# Designing a minibinder against a transglycosylase domain

Our target is transglycosylase slt domain 1 from Desulfoluna butyratoxydans.

Target sequence: MTTNLIEKITIFARKHSLPPEIVYGVCVQESRLIPIAARFEPGYRWLYKVEEVCPPLCSKATEKNLQMTSFGLMQVMGAVYREYGYKGWLTALFNDTESQLEYGCRHLARKVKKYGLNEGILAYNAGSPRKNASGRYVNEDYLKNILRHSLSFKN

Starting minibinder: KKFELVIDPDNEYDTLLKVYKYLKKSTGDDEDDELDKLLKKEFGKLKKLYKKREYERDDDDDDDDDDDVEEEIVQAIINIIALLARLGKNQ

Predicted complex (target, then binder):
């Protein structure tokens, strides 16, 4: 029997003490539930030990570019996967929704533990729950969208 | 004997095309028309980008748009790899 994506989201969210509807909302917002979604971020500068983590048969230029790419359901950056200890070719993530959810939920859970649920969601997107001069979060719409998407979650 | 896959924006087209041909042969006649259309679109885009890069290098002008072509090439390569991963899973 094949476990569907909603069931996988629920399993991994609960493993990390996250509301499944919130993890679902993040997946919808980030990738529209497309596990092969990828976006190259050429301005991304927070590379992780490229020389050390580059797998066999992968050039350093390729590892760098993959670290500058967000992958899959939760759009975690390749460099962030490396910070959490993901090994092997980052392109293996395209066929590995369990790793996408495990590492994405781990990353979100660390933000939520630090800031609480709503500010953790904001920090997942922006790095920190930053406010502009008017006292509004700089990425307030991201949170609104996650909460809106979460209302469509069916168990 | 094993095919080495190296993601290098300067010479990736031929390697990716060989992988595509291998995966299409392995999936038989049960083809995913939508995925095949997306792959052909991305390969066409990549080919155009390599041609655009060639003209901009030969033109020797002071235009700063060259970095954007390289970035688009990398994005197109990543898109093709993602679609090829999907194609391989369907076999």
């Amino acid at each position: 029997m094949t476990t569907n994506l909603i069931e996988k989201i629920t399993i991994f969210a609960r493993k990390h003490s996250l509301p499944p509807e919130i993890v679902y909302g993040v997946c919808v917002q980030e990738s529209r539930l497309i596990p092969i979604a990828a976006r190259f971020e050429p301005g991304y500068r927070w590379l992780y030990k490229v020389e050390e983590v580059c797998p066999p048969l992968c050039s350093k230029a390729t590892e760098k570019n993959l670290q500058m790419t967000s992958f899959g359901l939760m759009q975690v950056m390749g460099a962030v996967y490396r910070e959490y200890g993901y090994k092997g070719w980052l392109t293996a993530l395209f066929n590995d929704t369990e790793s996408q959810l495990e590492y994405g939920c781990r990353h979100l859970a660390r933000k939520v533990k630090k800031y609480g649920l709503n500010e953790g969601i904001l920090a997942y997107n922006a790095g920190s729950p930053r406010k502009n001069a008017s006292g509004r979060y700089v990425n307030e719409d991201y949170l609104k969208n996650i909460l809106r998407h979460s209302l469509s979650f069916k168990n | 004997k094993k095919f080495e896959l190296v993601i290098d924006p300067d010479n990736e087209y031929d390697t990716l095309l060989k992988v595509y041909k291998y995966l299409k042969k392995s999936t038989g006649d049960d083809e995913d028309d939508e995925l095949d259309k997306l792959l052909k679109k991305e390969f066409g885009k990549l080919k155009k980008l390599y041609k655009k890069r060639e003209y901009e290098r030969d033109d020797d002008d002071d235009d700063d748009d060259d970095d954007d072509v390289e970035e688009e090439i990398v994005q197109a390569i990543i898109n093709i790899i993602a679609l090829l991963a999907r194609l391989g899973k369907n076999q």

Every structure and binding outcome here comes from computation, not from experiment.

## 1. Positions 71 and 86

We begin by changing the binder's glutamate 71 to asparagine and arginine 86 to lysine. Both sit in its third helix, resting against the target's Pro42 and Ile36, respectively.

Relative to the starting design, these mutations make a better predicted binder. Asn71 touches the target's Phe40 as well as Pro42, while Lys86 stays on Ile36. A shorter, neutral side chain may suit those nonpolar rings, though either mutation could be responsible. We keep both.

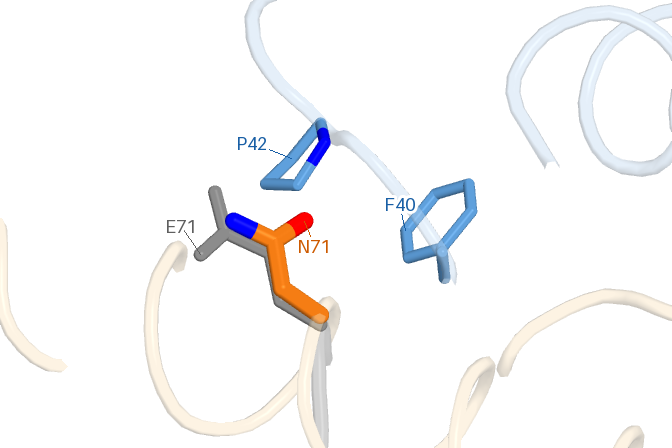
Glutamate 71 to asparagine beside the target's Phe40 and Pro42, with the old side chain gray, the new one orange and target residues blue. The close-ups each come from a single predicted structure, whose polar contacts are dashed; only those that persist from model to model count as bonds in the text.

## 2. Positions 9 and 82

Next come proline 9 to leucine, in the binder's N-terminal loop, and alanine 82 to glycine, in the third helix. Pro9 grazes the target's Asn65, and Ala82 lies against its Ile36 and Phe94.

Adding these mutations should make binding tighter. Leu9 takes over from Ile7 in packing against the target's Thr62 and hydrogen-bonding to it through the backbone. The binder's Val6 reaches Trp89, and its Asp8 bonds to Ser59. Gly82 only brushes its neighbors, and Ile78 slips off the target's Phe40. Removing the rigid proline plausibly lets the loop settle, and we carry the pair forward.

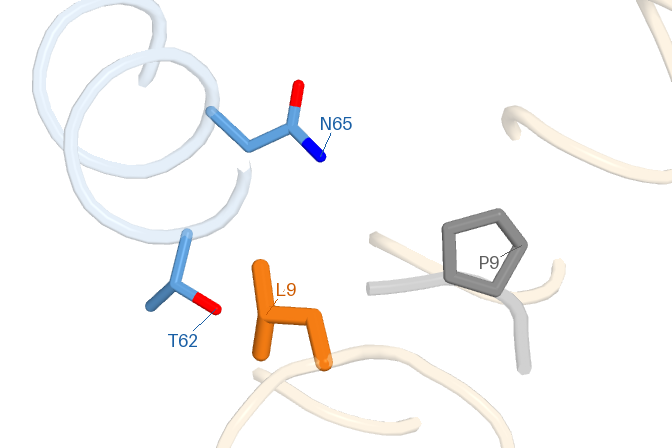
Proline 9 to leucine near the target's Thr62 and Asn65, with the old binder laid onto the new pose.

## 3. Positions 4 and 78

Now we try glutamate 4 to aspartate and isoleucine 78 to serine. In the loop, Glu4 touches the target's Ala92; on the helix, Ile78 meets its Thr69.

With these introduced, the predicted verdict is severe impairment. No reliable pose emerges, so we have no new contacts to inspect. Ile78 faces a largely hydrophobic patch, which a small, polar serine would probably fill badly, although Asp4 may contribute. The running best stands.

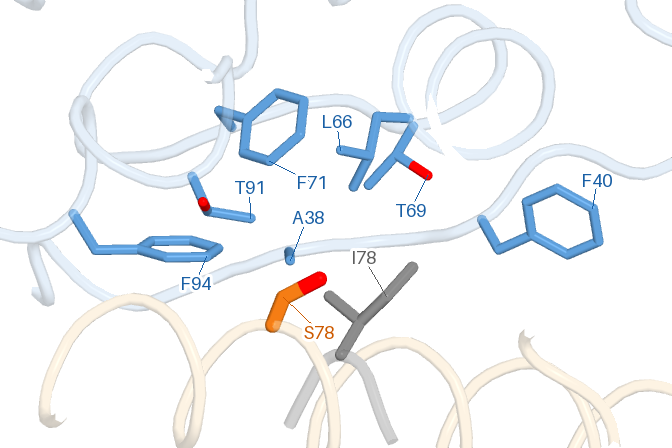
Isoleucine 78 to serine among target residues including Phe40, Leu66, Thr69 and Phe94.

## 4. Positions 6 and 8

Within the loop, we change valine 6 to glutamate and aspartate 8 to glutamine. Val6 leans on the target's Trp89, while Asp8 hydrogen-bonds to its Ser59 and Thr62.

Binding-wise, this variant is predicted to be improved. Glu6 still lies against Trp89. Gln8 keeps the aspartate's bonds, adds one to the backbone of the target's Leu57, and nestles against Cys58, while the binder's Val74 leaves Asn65. Glutamine is longer and can donate as well as accept hydrogen bonds, which may explain the gain. Both mutations stay.

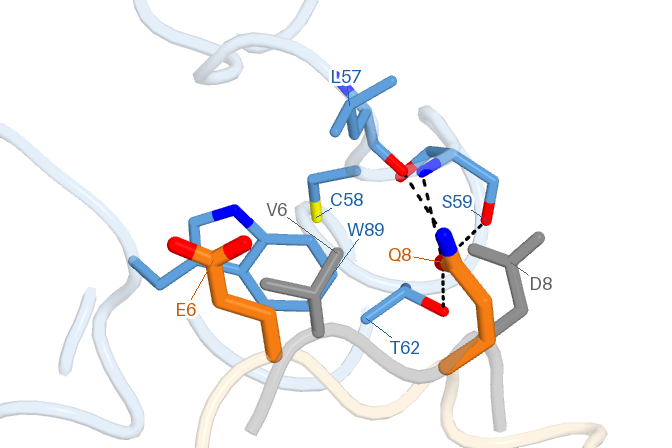
Aspartate 8 to glutamine and valine 6 to glutamate, with the target's Leu57, Cys58, Ser59, Thr62 and Trp89.

## 5. Positions 5, 11 and 89

Here we take leucine 5 to serine, asparagine 11 to alanine and lysine 89 to alanine. Leu5 makes a backbone hydrogen bond to the target's Thr91, Asn11 has no lasting contact, and Lys89 rests on the target's Asn95.

For this triple mutant, computed binding is enhanced. Ser5 keeps the bond and also tucks against Thr91, and the binder's Gln8 settles onto Ser59. Ala11 remains uninvolved, and Ala89 scarcely reaches Asn95. A smaller residue 5 may let the loop sit closer, but we cannot divide the credit. This becomes the running best.

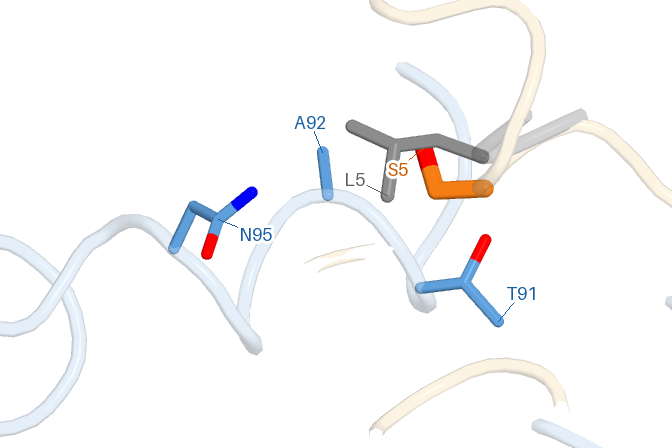
Leucine 5 to serine beside the target's Thr91, Ala92 and Asn95.

## 6. Positions 58 and 91

We turn to aspartate 58 to glutamate, in the binder's second helix, and glutamine 91 to asparagine, at its C-terminus. Neither original residue touches the target consistently.

Versus the running best, this variant is probably an equally good binder. The replacements make no steady contact either, so presumably these conservative swaps go unnoticed by the target. We leave them behind.

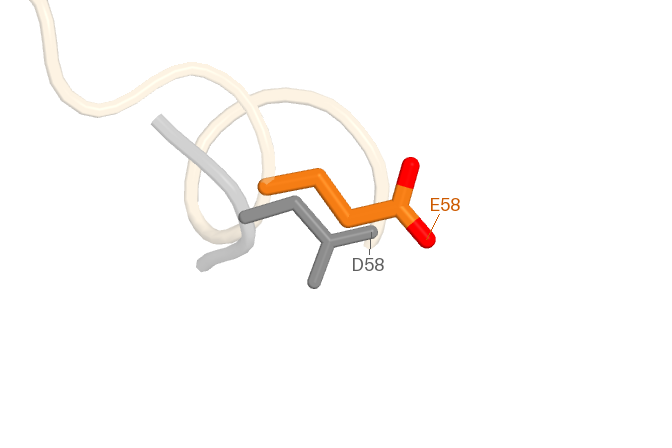
Aspartate 58 to glutamate, with no target residue close enough to draw.

## 7. Positions 6 and 82

Consider glutamate 6 to valine with glycine 82 to isoleucine. Glu6 lies on the target's Trp89, and Gly82 just brushes its Ile36 and Phe94.

Relative to the running best, these mutations make a far poorer predicted binder, with no trustworthy pose. Earlier designs docked with valine at 6, so suspicion falls on Ile82. Where alanine and glycine fit, a bulky, branched side chain may push the helix off the target. We discard the pair.

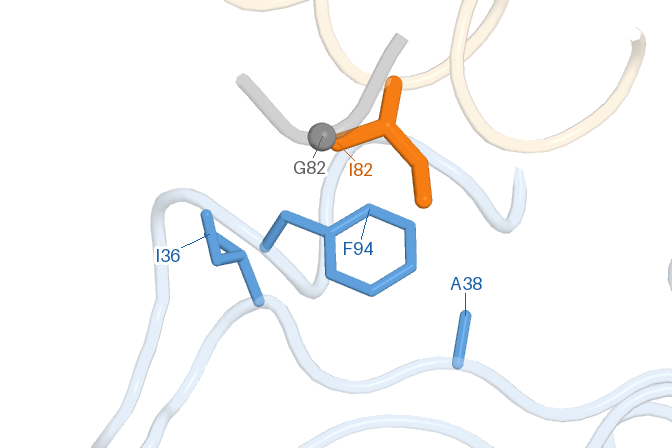
Glycine 82 to isoleucine beside the target's Ile36, Ala38 and Phe94.

## 8. Positions 56 and 74

Our next mutations are glutamate 56 to valine and valine 74 to isoleucine. Glu56, in the second helix, has no regular target partner; Val74, in the third, sits against the target's Phe40.

Adding them should leave binding about the same. Val56 stays out of the interface, and Ile74 meets the same phenylalanine. The extra carbon apparently fits without gaining anything, so the running best is unchanged.

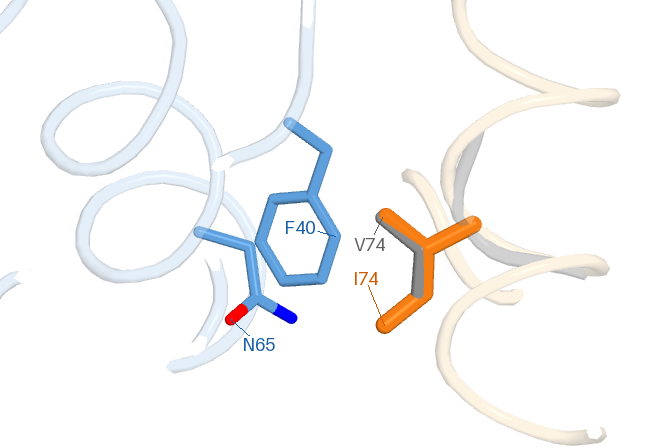
Valine 74 to isoleucine near the target's Phe40 and Asn65.

## 9. Positions 63 and 74

Now valine 74 to isoleucine is paired with aspartate 63 to glutamate. Val74 contacts the target's Phe40, while Asp63 lies in a loop with no stable target contact.

If these are introduced, the expected verdict is essentially no change. Ile74 again rests on Phe40, and Glu63 finds no partner. Either branched hydrophobic residue seems to serve at 74, and we stay with the running best.

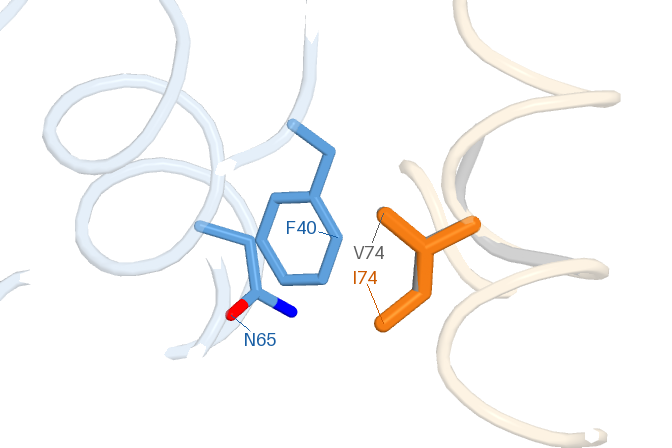
Valine 74 to isoleucine, with the target's Phe40 and Asn65.

## 10. Positions 71 and 82

Along the third helix, we change asparagine 71 to tryptophan and glycine 82 to isoleucine. Asn71 touches the target's Phe40 and Pro42; Gly82 skims its Ile36 and Phe94.

Binding-wise, the variant is predicted to be badly impaired, and it cannot be placed with confidence. Seeing this again with Ile82 strengthens the case for crowding there, though the large tryptophan could also interfere. Neither mutation is kept.

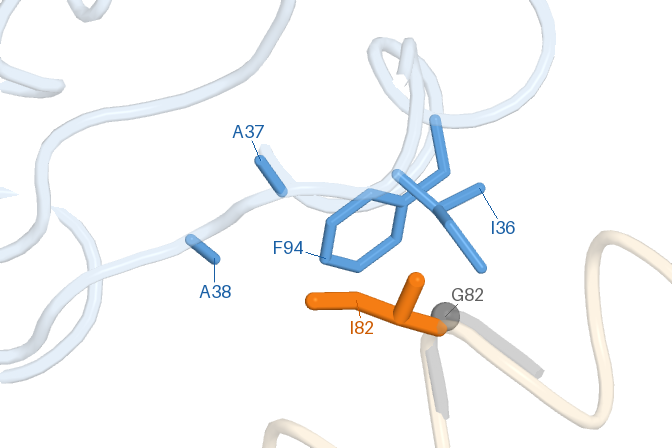
Glycine 82 to isoleucine near the target's Ile36, Ala37, Ala38 and Phe94, with the variant laid onto the earlier pose.

## 11. Positions 9, 85 and 89

This variant takes leucine 9 to alanine, alanine 85 to methionine and alanine 89 to glutamine. Leu9 bonds to the target's Thr62 and by now lies against Thr62, Asn65 and Leu66. Ala85 makes a backbone hydrogen bond to the target's Asn95, which Ala89 grazes.

For this mutant, modelled binding is greatly diminished. Met85 gains packing on Phe94 and Asn95, and Gln89 on Asn95, but the pose shifts. Ala9 merely brushes Leu57, and the binder's Ser5 and Glu6 lose Thr91 and Trp89. Shrinking the leucine may unseat the loop, or the larger helix residues may displace it. We keep the running best.

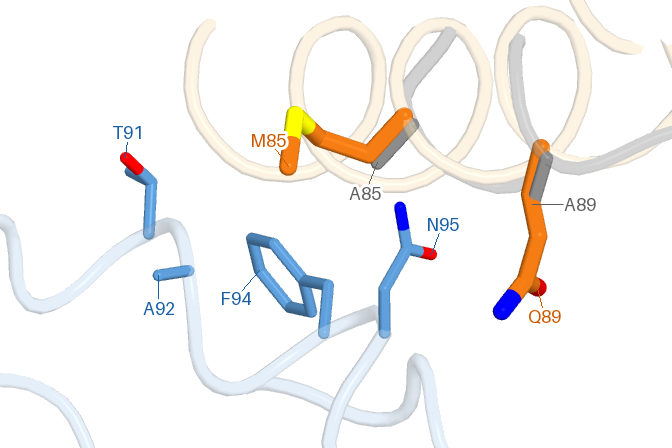
Alanine 85 to methionine and alanine 89 to glutamine, with the target's Thr91, Ala92, Phe94 and Asn95.

## 12. Positions 7 and 78

Next are isoleucine 7 to lysine and isoleucine 78 to threonine. Ile7 lightly touches the target's Thr62 and Trp89, and Ile78 now presses on both Phe40 and Thr69.

Versus the running best, this variant is probably much the weaker binder. The binder shifts, neither new residue holds a contact, and its Ser5 and Glu6 come off the target. Like serine, threonine may be too small and polar at 78, though Lys7 could be just as disruptive. We drop both.

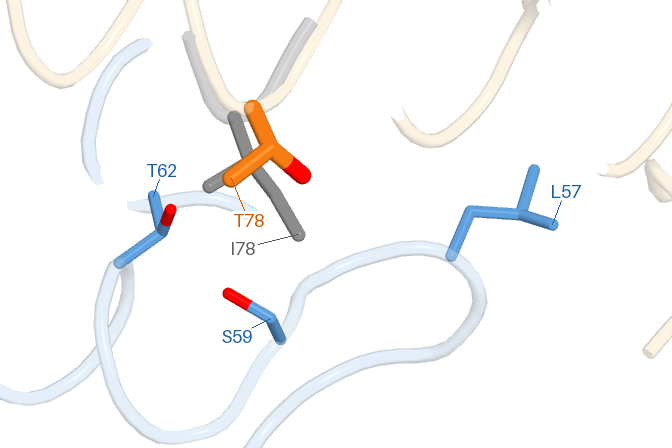
Isoleucine 78 to threonine with the target's Leu57, Ser59 and Thr62, the old binder laid onto the new pose.

## 13. Positions 5, 6 and 9

In the loop, we try serine 5 to leucine, glutamate 6 to valine and leucine 9 to proline. These positions engage the target's Thr91, its Trp89, and its Thr62, Asn65 and Leu66, respectively.

Relative to the running best, restoring these starting residues makes a much poorer predicted binder. Leu5 only grazes Leu57, Val6 loses Trp89, and Pro9 touches Thr62 without the backbone bond. The binder's Gln8 also loses much of its hold. Proline, rigid and lacking a backbone NH, is the likeliest cause, since earlier designs reached Thr91 and Trp89 with Leu5 and Val6. The running best remains.

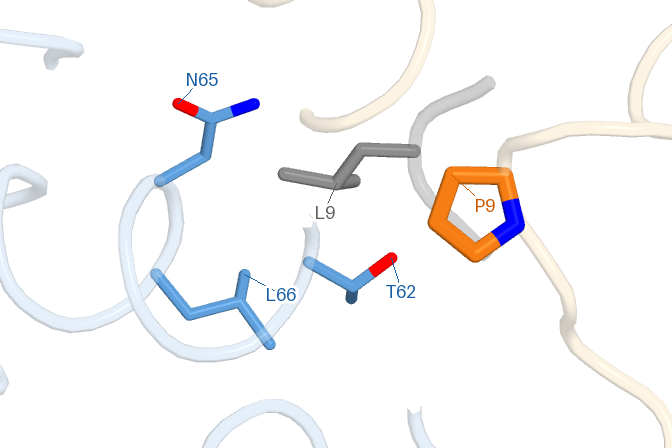
Leucine 9 to proline beside the target's Thr62, Asn65 and Leu66.

## 14. Positions 7 and 83

Here isoleucine 7 to lysine comes with leucine 83 to methionine. Ile7 brushes the target's Thr62 and Trp89, and Leu83, on the helix, rests on its Ile36.

Adding these should make binding far weaker. Lys7 has no steady partner, and Met83 hardly reaches Ile36. The binder's Ser5 again loses Thr91, and Gln8 loses its bond to Leu57. Ile7 may help position the loop despite its light contacts, although Met83 could share the blame. Neither goes forward.

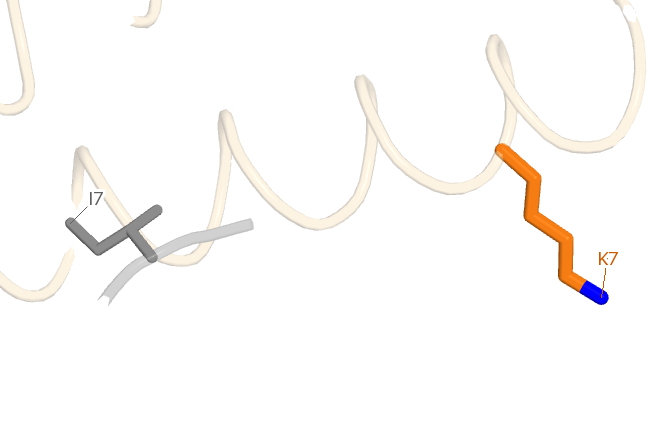
Isoleucine 7 to lysine, with the old binder laid onto the new pose and no target residue near enough to draw.

## 15. Positions 5 and 71

Take serine 5 to leucine with asparagine 71 to aspartate. Ser5 bonds to and lies against the target's Thr91; Asn71 meets its Phe40 and Pro42.

If these are introduced, the predicted verdict is no real change. Leu5 keeps the backbone bond but not the packing, and Asp71 keeps asparagine's partners. The binder's Lys2, Phe3 and Glu4 pick up the target's Asp96, Asn95 and Ala92, respectively, perhaps offsetting the loss. We retain the running best.

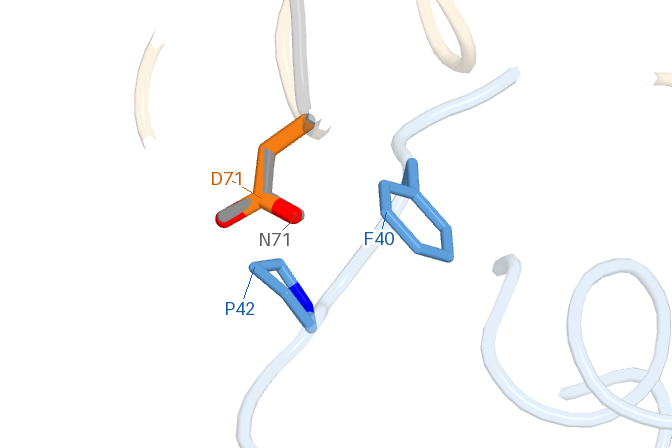
Asparagine 71 to aspartate beside the target's Phe40 and Pro42.

## 16. Positions 8 and 71

We change glutamine 8 to lysine and asparagine 71 to tyrosine. Gln8 hydrogen-bonds to the target's Leu57, Ser59 and Thr62 and lies against Cys58 and Ser59. Asn71 touches the target's Phe40 and Pro42.

Binding-wise, this variant is expected to be heavily impaired. Tyr71 keeps the same partners, but Lys8 only brushes Leu57, Thr62 and Trp89, and the binder's Ser5 stops packing on Thr91. The lost hydrogen bonds are the likely reason: unlike glutamine or aspartate, lysine's side chain cannot accept them. We set this variant aside.

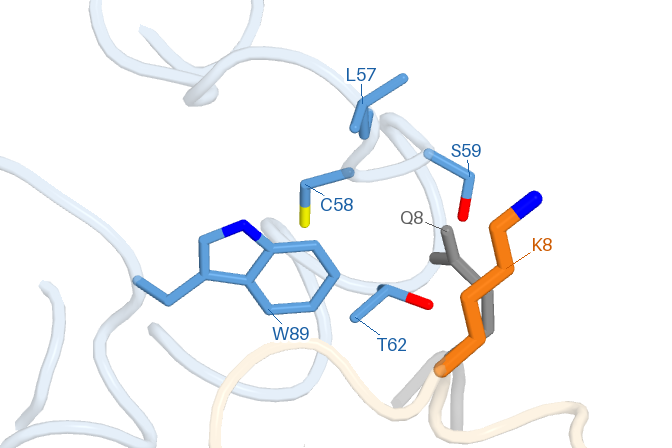
Glutamine 8 to lysine among the target's Leu57, Cys58, Ser59, Thr62 and Trp89.

## What this target wants

Our best design is variant 5, which includes the mutations of variants 1, 2 and 4. It is predicted to bind far better than the starting design, with a confidently modelled interface.

Final sequence: KKFESEIQLDAEYDTLLKVYKYLKKSTGDDEDDELDKLLKKEFGKLKKLYKKREYERDDDDDDDDDDDVENEIVQAIINIIGLLAKLGANQ

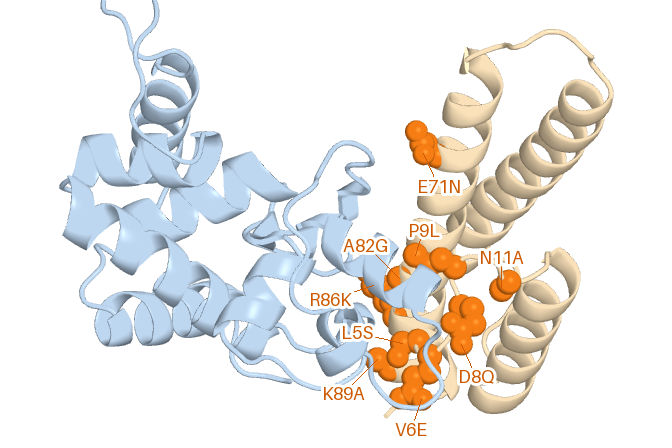
The final complex, with the target pale blue, the binder pale orange and side chains that differ from the start as orange spheres.

The predictions favor a binder that grips with both its N-terminal loop and its third helix, though paired mutations leave individual preferences as inferences. In the loop, they favor glutamine at 8, bonding to the target's Leu57, Ser59 and Thr62, and leucine at 9, covering Thr62, Asn65 and Leu66. Isoleucine seems worth keeping at 7. Position 5 bonds to the target's Thr91 as serine or leucine, and position 6 meets Trp89 as glutamate or valine.

On the helix, they favor asparagine or aspartate at 71, valine or isoleucine at 74, and isoleucine at 78, all around the target's Phe40, with very little bulk at 82. The binder's Gln75 bonds to the backbone of Ala38 and Phe40, its Ile81 rests on Thr91 and Phe94, its Leu83 and Lys86 touch Ile36, and its Ala85 bonds to Asn95.

The predictions argue against lysine at 7 or 8, proline or alanine at 9, small polar residues at 78, and isoleucine at 82. Above all, they favor keeping the loop seated, since new helix contacts do not appear to make up for losing it.